A tyrosine at the end of a helix marks one edge of this site on ribosome-binding factor A from Planctomycetota. The site continues past a leucine and an isoleucine on that helix to a threonine-rich strand. The binder is a 68-residue miniprotein that presents its first and third helices to this surface. Every structure and verdict on binding here comes from computation, and nothing has been measured.

Target: MTRRLEKVKGLIEQEISKVILYKLQDPRINLAATLTRVEPSPDLRMAKVFVSIKGDESTQKDILYALRHAKGYIQSEIASHLQLKNTPSLTFYLDEGKRKVGMSWN

Starting binder: QLSQESRIRYFIKFNRMLTRGASASALLALIRSLANGEEVSEDEEFELGELSDEEELELKRAFFKAAQ

Predicted starting complex, target first:
Amino acid sequence: MTRRLEKVKGLIEQEISKVILYKLQDPRINLAATLTRVEPSPDLRMAKVFVSIKGDESTQKDILYALRHAKGYIQSEIASHLQLKNTPSLTFYLDEGKRKVGMSWN
Amino acid sequence: QLSQESRIRYFIKFNRMLTRGASASALLALIRSLANGEEVSEDEEFELGELSDEEELELKRAFFKAAQ
């Protein structure tokens, strides 16, 4: 269960990193955002991508919007390089780290 | 000098180190290793330390410059 998911998680992480590093020439994304984790679904149809973004709420929204706008390019690059039968659909989330809402830790 | 795949592995490690609270000196050592064309170490131990937002930004700028 975990070995195939971990391999696919690593490949998705690698391809997202390649796109961020070399294909997206937006310094707001490259400098403000840190890719913190990738969570593929067990059926490999979706992957949650978590990013930490420095800045106020308005800046975080702008950068998330830019990442979501780049989703098509990112998914296309992943499909081209991973040779998976079904490329996971990416959804981007803000990784806020620790929050005082206790339920989020569990 | 370094392959694109190696530079990507550096970026993944850089982000992991940032997320886990690596010190500025640990992050600089990674950036210097990248700039020197060395292969990324698989060692997952590194010095912890607090970073200001400005220090983090400068480290990111240095990383992206070295990765080009």

Each round makes substitutions in the parent, the best binder so far.

## Round 1: position 19

The substitution is threonine 19 to serine, at a first-helix position resting against target Thr36. The variant is predicted to bind worse and is dropped. Serine only grazes target Thr34, Thr36 and Arg99, so the missing methyl group may loosen the fit in this parent.

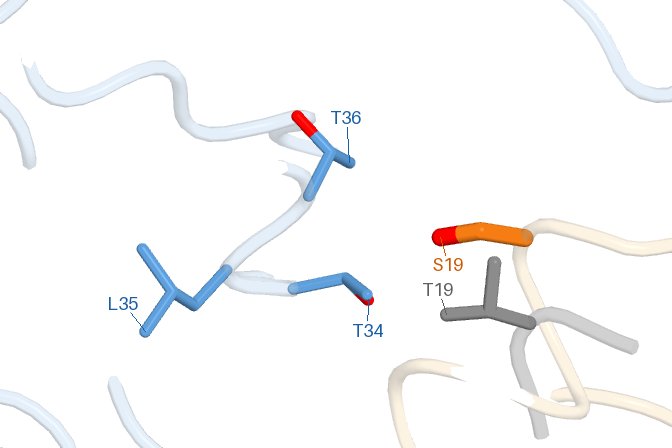
Threonine 19 to serine near target Thr34, Leu35 and Thr36, with the old side chain gray, the new one orange and target residues blue. In every panel, a dashed line is a polar contact in that particular model; the description keeps to bonds found in a majority of the models.

## Round 2: positions 12, 16, 53 and 57

Isoleucine 12 to leucine and arginine 16 to threonine alter residues near target Glu13, the isoleucine also meeting Gln14. Aspartate 53 to glutamate changes a salt bridge to target Lys54, and leucine 57 to isoleucine a contact with target Leu31. The set is inferior by the score, so the parent stays. No reliable placement emerges, leaving the cause unclear.

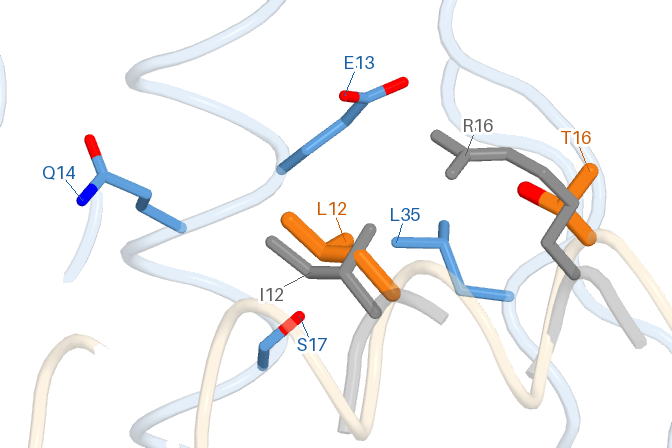
Isoleucine 12 to leucine and arginine 16 to threonine, near target Glu13, Gln14 and Ser17.

## Round 3: position 8

Isoleucine 8 to lysine replaces a side chain nestled among target Gln14, Lys18 and Tyr22. It is predicted to be severely damaging and is discarded. The binder no longer docks convincingly, probably because a compact nonpolar group gives way to a positive charge beside target Lys18.

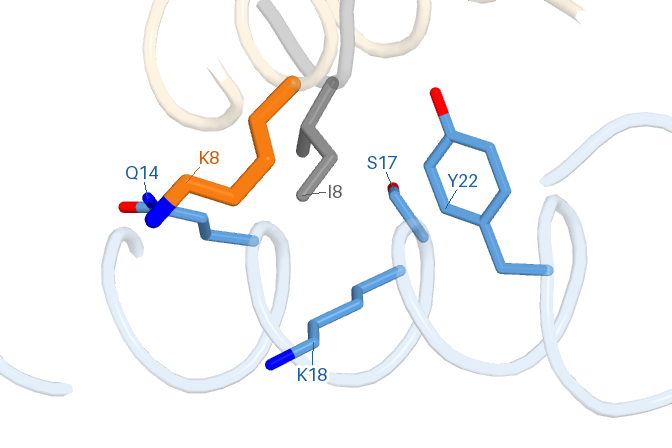
Isoleucine 8 to lysine, overlaid on the parent's pose, with target Gln14, Lys18 and Tyr22.

## Round 4: positions 5, 7, 15 and 53

Glutamate 5 to arginine and arginine 7 to histidine affect light contacts, with target Gln14 and with Leu21 and Tyr22 respectively. Asparagine 15 to threonine alters a neighbor of target Thr34, and aspartate 53 to leucine the partner of target Lys54. A much weaker binder is expected, and the parent stands. Its placement is uncertain; losing the salt bridge is one possible contributor.

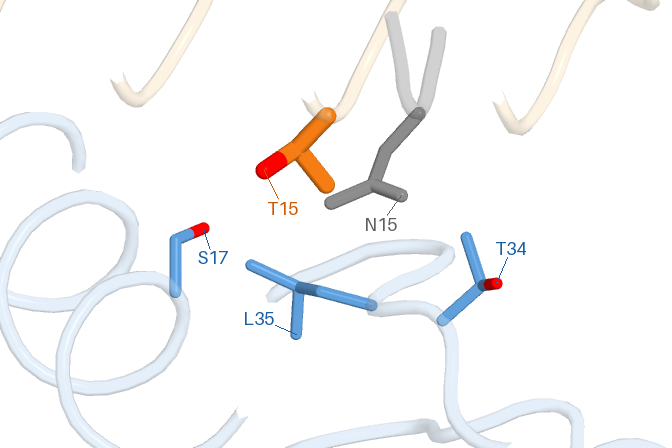
Asparagine 15 to threonine beside target Ser17, Thr34 and Leu35.

## Round 5: positions 7, 12 and 63

This round combines arginine 7 to glycine, isoleucine 12 to serine and phenylalanine 63 to leucine. The arginine and phenylalanine skim target Leu21, while the isoleucine lies against target Glu13 and Gln14. Predicted to bind far worse, the variant is set aside. It has no dependable pose, perhaps because smaller side chains bury less surface and glycine destabilizes the helix.

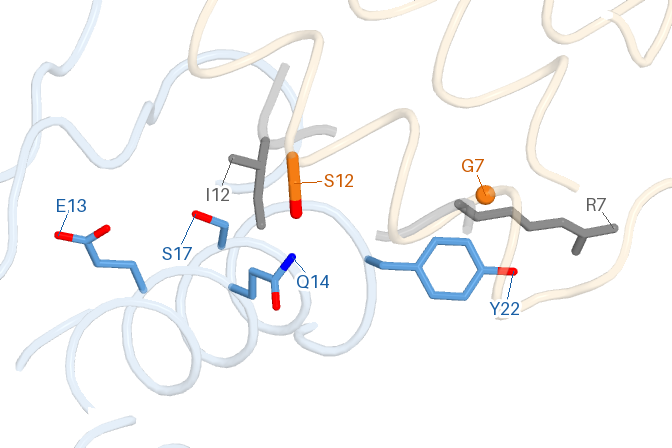
Isoleucine 12 to serine and arginine 7 to glycine, with target Glu13, Gln14 and Tyr22.

## Round 6: positions 12, 60 and 64

Isoleucine 12 to tyrosine, next to target Glu13 and Gln14, accompanies lysine 60 to threonine and phenylalanine 64 to serine. The lysine hydrogen-bonds to target Thr34 and the backbone of Leu31 and Ala33; the phenylalanine covers target Leu21, Asn30 and Leu31. The result is far inferior by the score and is not kept. Docking is unresolved, plausibly because threonine lacks lysine's reach and serine cannot cover the leucines.

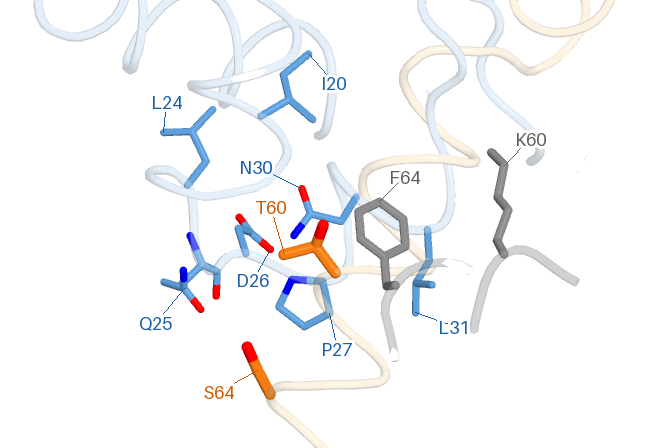
Lysine 60 to threonine and phenylalanine 64 to serine, overlaid on the parent's pose, near target Ile20, Asn30 and Leu31.

## Round 7: positions 7, 18 and 48

The substitutions are arginine 7 to lysine, leucine 18 to isoleucine and leucine 48 to isoleucine. The arginine brushes target Leu21 and Tyr22, Leu18 leans on target Thr34, and Leu48 lies in a loop without lasting target contact. This variant is predicted to bind better and becomes the parent. Binder Lys7 settles against target Tyr22, Ile18 eases away from target Thr34, and Ile48 stays clear. Lysine's chain lying on the aromatic ring could help, though its effect is not isolated.

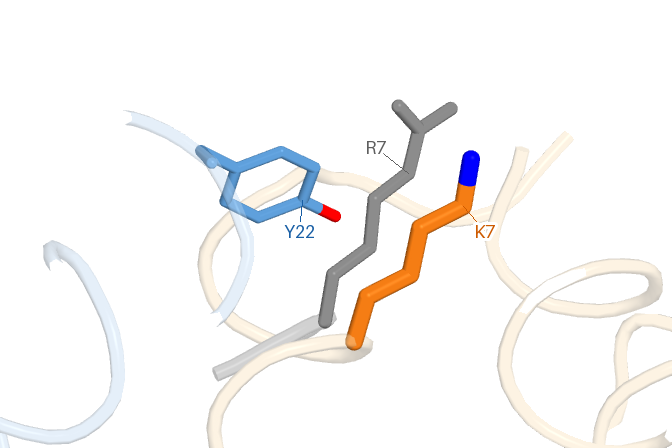
Arginine 7 to lysine beside target Tyr22.

## Round 8: positions 19, 20, 21 and 64

Threonine 19 to tyrosine, arginine 20 to valine, glycine 21 to tyrosine and phenylalanine 64 to tryptophan come together. The threonine meets target Thr36, the arginine grazes target Gly102 and Trp105, the loop glycine has no steady partner, and the phenylalanine covers target Leu21, Asn30 and Leu31. The combination is predicted to be highly damaging and is rejected. No clear binding arrangement appears; the larger rings may crowd the interface or strain the loop.

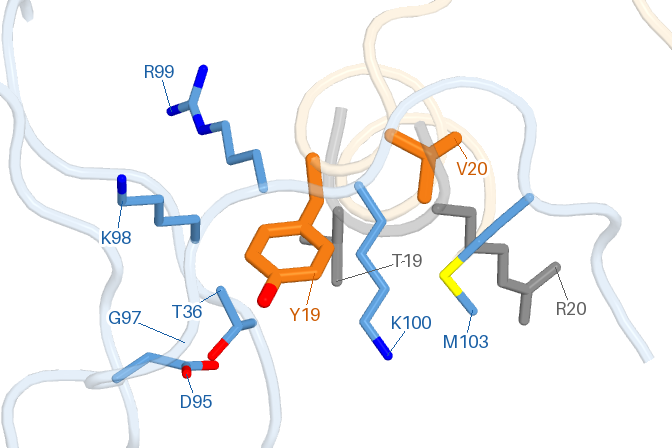
Threonine 19 to tyrosine and arginine 20 to valine, near target Thr36, Asp95 and Arg99.

## Round 9: position 11

Phenylalanine 11 to threonine replaces the ring lying over target Ser17, Ile20 and Leu21. The variant is expected to be a far weaker binder, so the parent remains. It cannot be placed with confidence, suggesting that a short, branched side chain fails to fill this largely nonpolar patch.

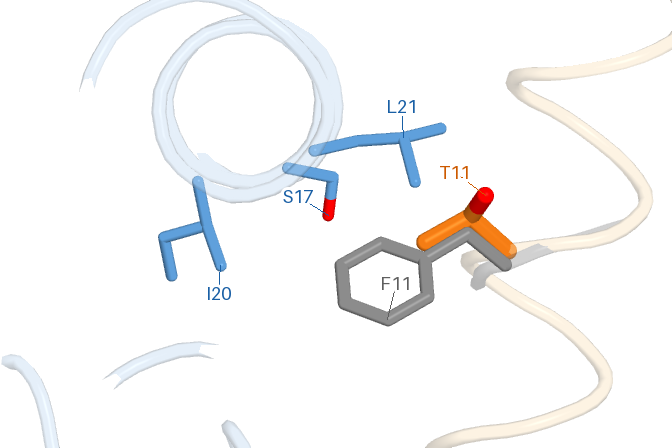
Phenylalanine 11 to threonine, overlaid on the parent's pose, with target Ser17, Ile20 and Leu21.

## Round 10: positions 4, 7 and 19

Glutamine 4 to glutamate and lysine 7 to glutamine change residues touching target Tyr22, while threonine 19 to phenylalanine changes the neighbor of target Thr36. By the score the set is greatly inferior, and it goes no further. Its pose is unreliable. As in round 8, a ring at position 19 is a suspect, but never appears alone.

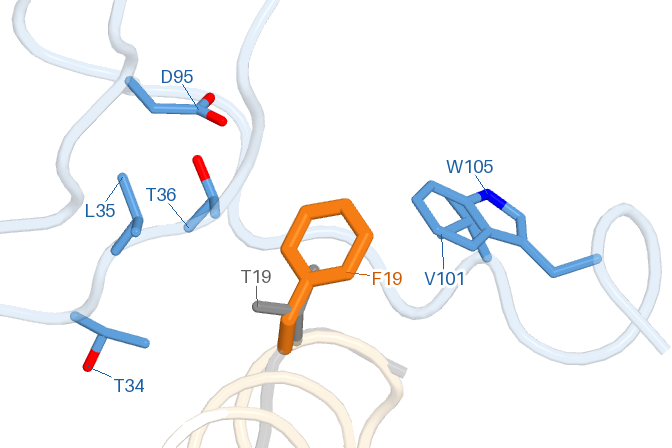
Threonine 19 to phenylalanine, overlaid on the parent's pose, near target Thr34, Leu35 and Thr36.

## Round 11: positions 11, 15, 50 and 56

Phenylalanine 11 to valine and asparagine 15 to glutamine alter contacts with the target's Leu21 patch and Thr34, respectively. Glutamate 50 to aspartate falls in a loop without steady contact, and glutamate 56 to aspartate shortens a salt-bridge partner of target Lys54. Binding is predicted to be much worse, leaving the parent in place. The complex is ill defined, and round 9 suggests that losing the ring could suffice.

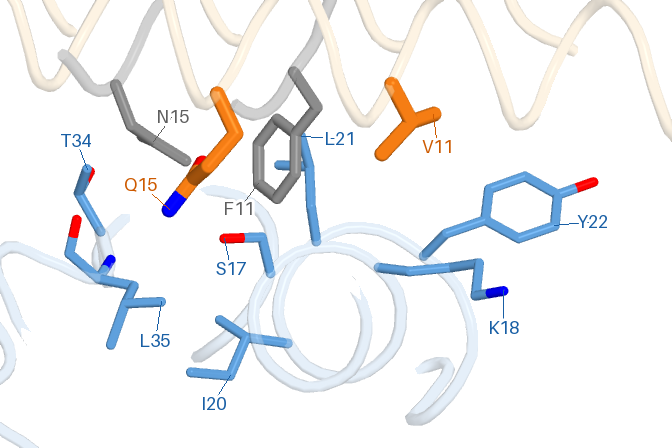
Phenylalanine 11 to valine and asparagine 15 to glutamine, with target Ser17, Ile20, Leu21 and Thr34.

## Round 12: position 45

Glutamate 45 to aspartate shortens a loop residue that has no persistent target contact. The substitution is predicted to be strongly advantageous and gives the new parent. Aspartate makes no steady contact either, so the interface does not explain the gain; an effect on loop shape is only a guess.

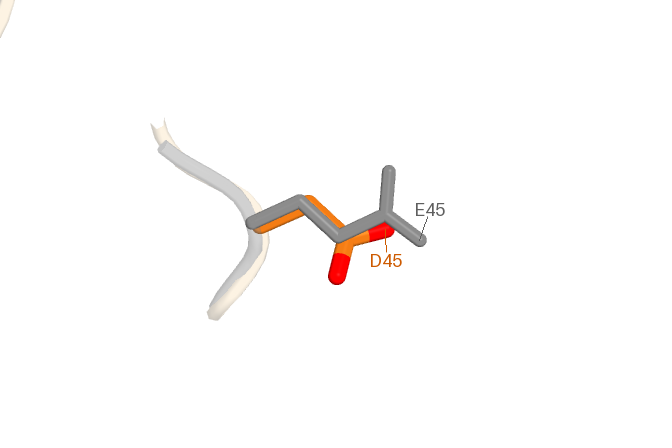
Glutamate 45 to aspartate, with no target residue near enough to show.

## Round 13: positions 4, 19 and 67

Glutamine 4 to glutamate, at target Tyr22, and threonine 19 to asparagine, at target Thr36, join alanine 67 to leucine, at a third-helix position lacking steady contact. The variant is expected to be a weaker binder and is dropped. Binder Glu4 and Asn19 keep those partners, Asn19 adds a hydrogen bond to the target's Leu35 backbone, and Leu67 reaches target Leu21. However, binder Ile8 loses target Gln14 and Ile18 loses target Thr34, which may outweigh the additions.

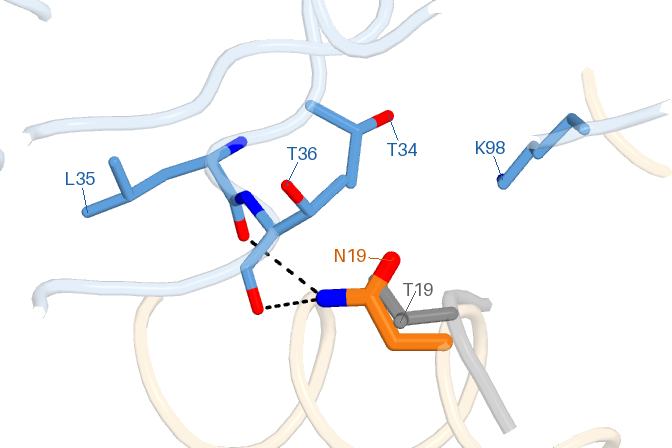
Threonine 19 to asparagine beside target Thr34, Leu35 and Thr36.

## Round 14: positions 4, 11 and 61

Here the substitutions are glutamine 4 to isoleucine, phenylalanine 11 to valine and arginine 61 to isoleucine. The old residues contact the target's Tyr22, Leu21 patch and Leu31, respectively. Far worse binding is predicted, and the parent is retained. No trustworthy pose results, consistent with the other rounds that shrink position 11.

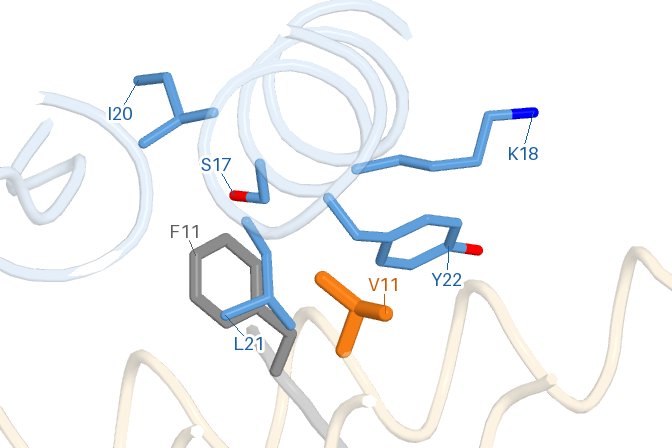
Phenylalanine 11 to valine, with target Ser17, Ile20 and Leu21.

## Round 15: positions 19, 56, 61 and 67

Threonine 19 to serine and alanine 67 to leucine return, with glutamate 56 to leucine and arginine 61 to lysine. The threonine touches target Thr36, the alanine has no steady partner, the glutamate pairs with target Lys54, and the arginine rests on target Leu31. Superior by the score, this design becomes the parent.

Binder Ser19 holds target Thr36 and Leu67 meets target Leu21, while Leu56 and Lys61 only brush the old partners. Binder Asn15 gains a hydrogen bond to the target's Leu35 backbone, and Lys60 shifts a backbone bond from target Leu31 to Asn30. The binder may be seated differently, but no single substitution earns the credit: Ser19 and Leu67 each appeared earlier in a losing variant.

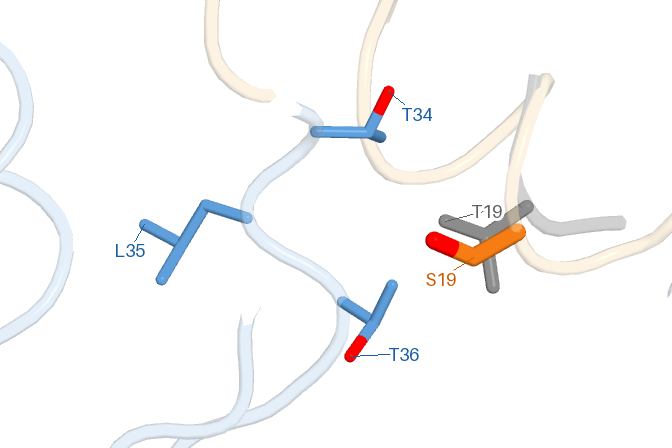
Threonine 19 to serine, with target Thr34, Leu35 and Thr36.

## Round 16: position 56

Leucine 56 to glutamine changes a residue that just reaches target Lys54. It is predicted to be tolerated, with essentially no change, so the parent keeps leucine. Glutamine skims target Thr34 and Lys54, suggesting a peripheral position that accepts polar or nonpolar chains.

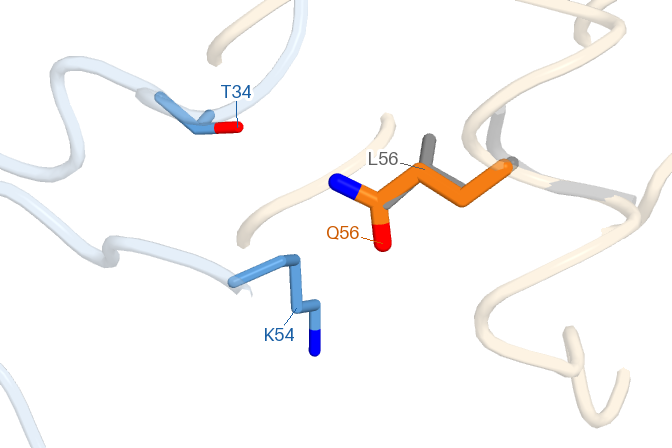
Leucine 56 to glutamine near target Thr34 and Lys54.

## Round 17: position 64

Phenylalanine 64 to leucine replaces the ring against target Leu21 and Asn30. A much weaker binder is expected, and the parent stays. Leucine touches target Asn30 and Leu31 but misses Leu21. Binder Lys60 regains its bond to the target's Leu31 backbone, yet Asn15 loses its backbone bond, Ser19 leaves target Thr36, and Asp53 loses close contact with target Lys54. The ring probably helps seat the whole interface.

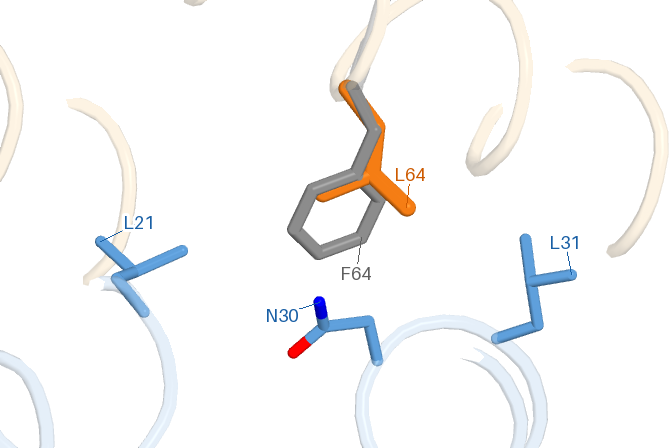
Phenylalanine 64 to leucine, with target Leu21, Asn30 and Leu31.

## What the target wants

The best design comes from round 15 and also carries the substitutions of rounds 7 and 12. It is predicted to bind far better than the start, with a confidently modelled interface.

Final binder: QLSQESKIRYFIKFNRMISRGASASALLALIRSLANGEEVSEDEDFEIGELSDEELLELKKAFFKALQ

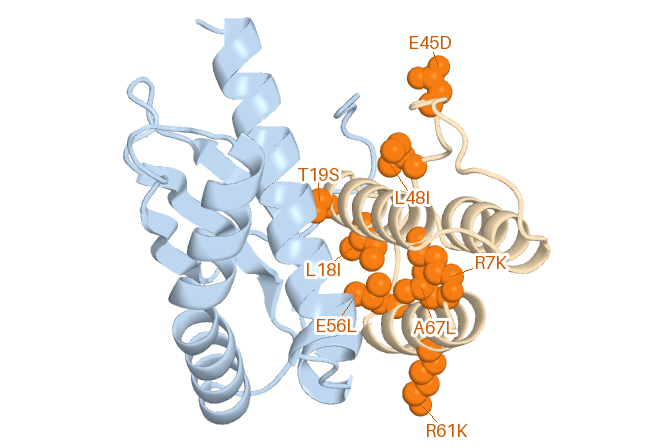
The final complex, with the target pale blue, the binder pale orange and side chains that differ from the start as orange spheres.

The predictions favor a nonpolar core on the binder: Phe11 over target Ser17, Ile20 and Leu21, Phe64 against target Leu21 and Asn30, and Ile8 beside target Lys18 and Tyr22. Each has a single substitution supporting it. Binder Ile12, Leu57 and Leu67 extend the nonpolar contact, though none is tested alone.

Around that core, the favored design has Asn15 bonding to the target's Leu35 backbone, Lys60 reaching target Thr34 and nearby backbone, and Asp53 pairing with target Lys54. Position 19 appears to suit a small hydroxyl-bearing residue, serine or threonine depending on context. Position 56 takes leucine or glutamine, and Asp45 is favored for reasons the contacts leave open.

The predictions argue against shrinking either core phenylalanine, placing lysine at position 8 and, less certainly, putting an aromatic ring at position 19.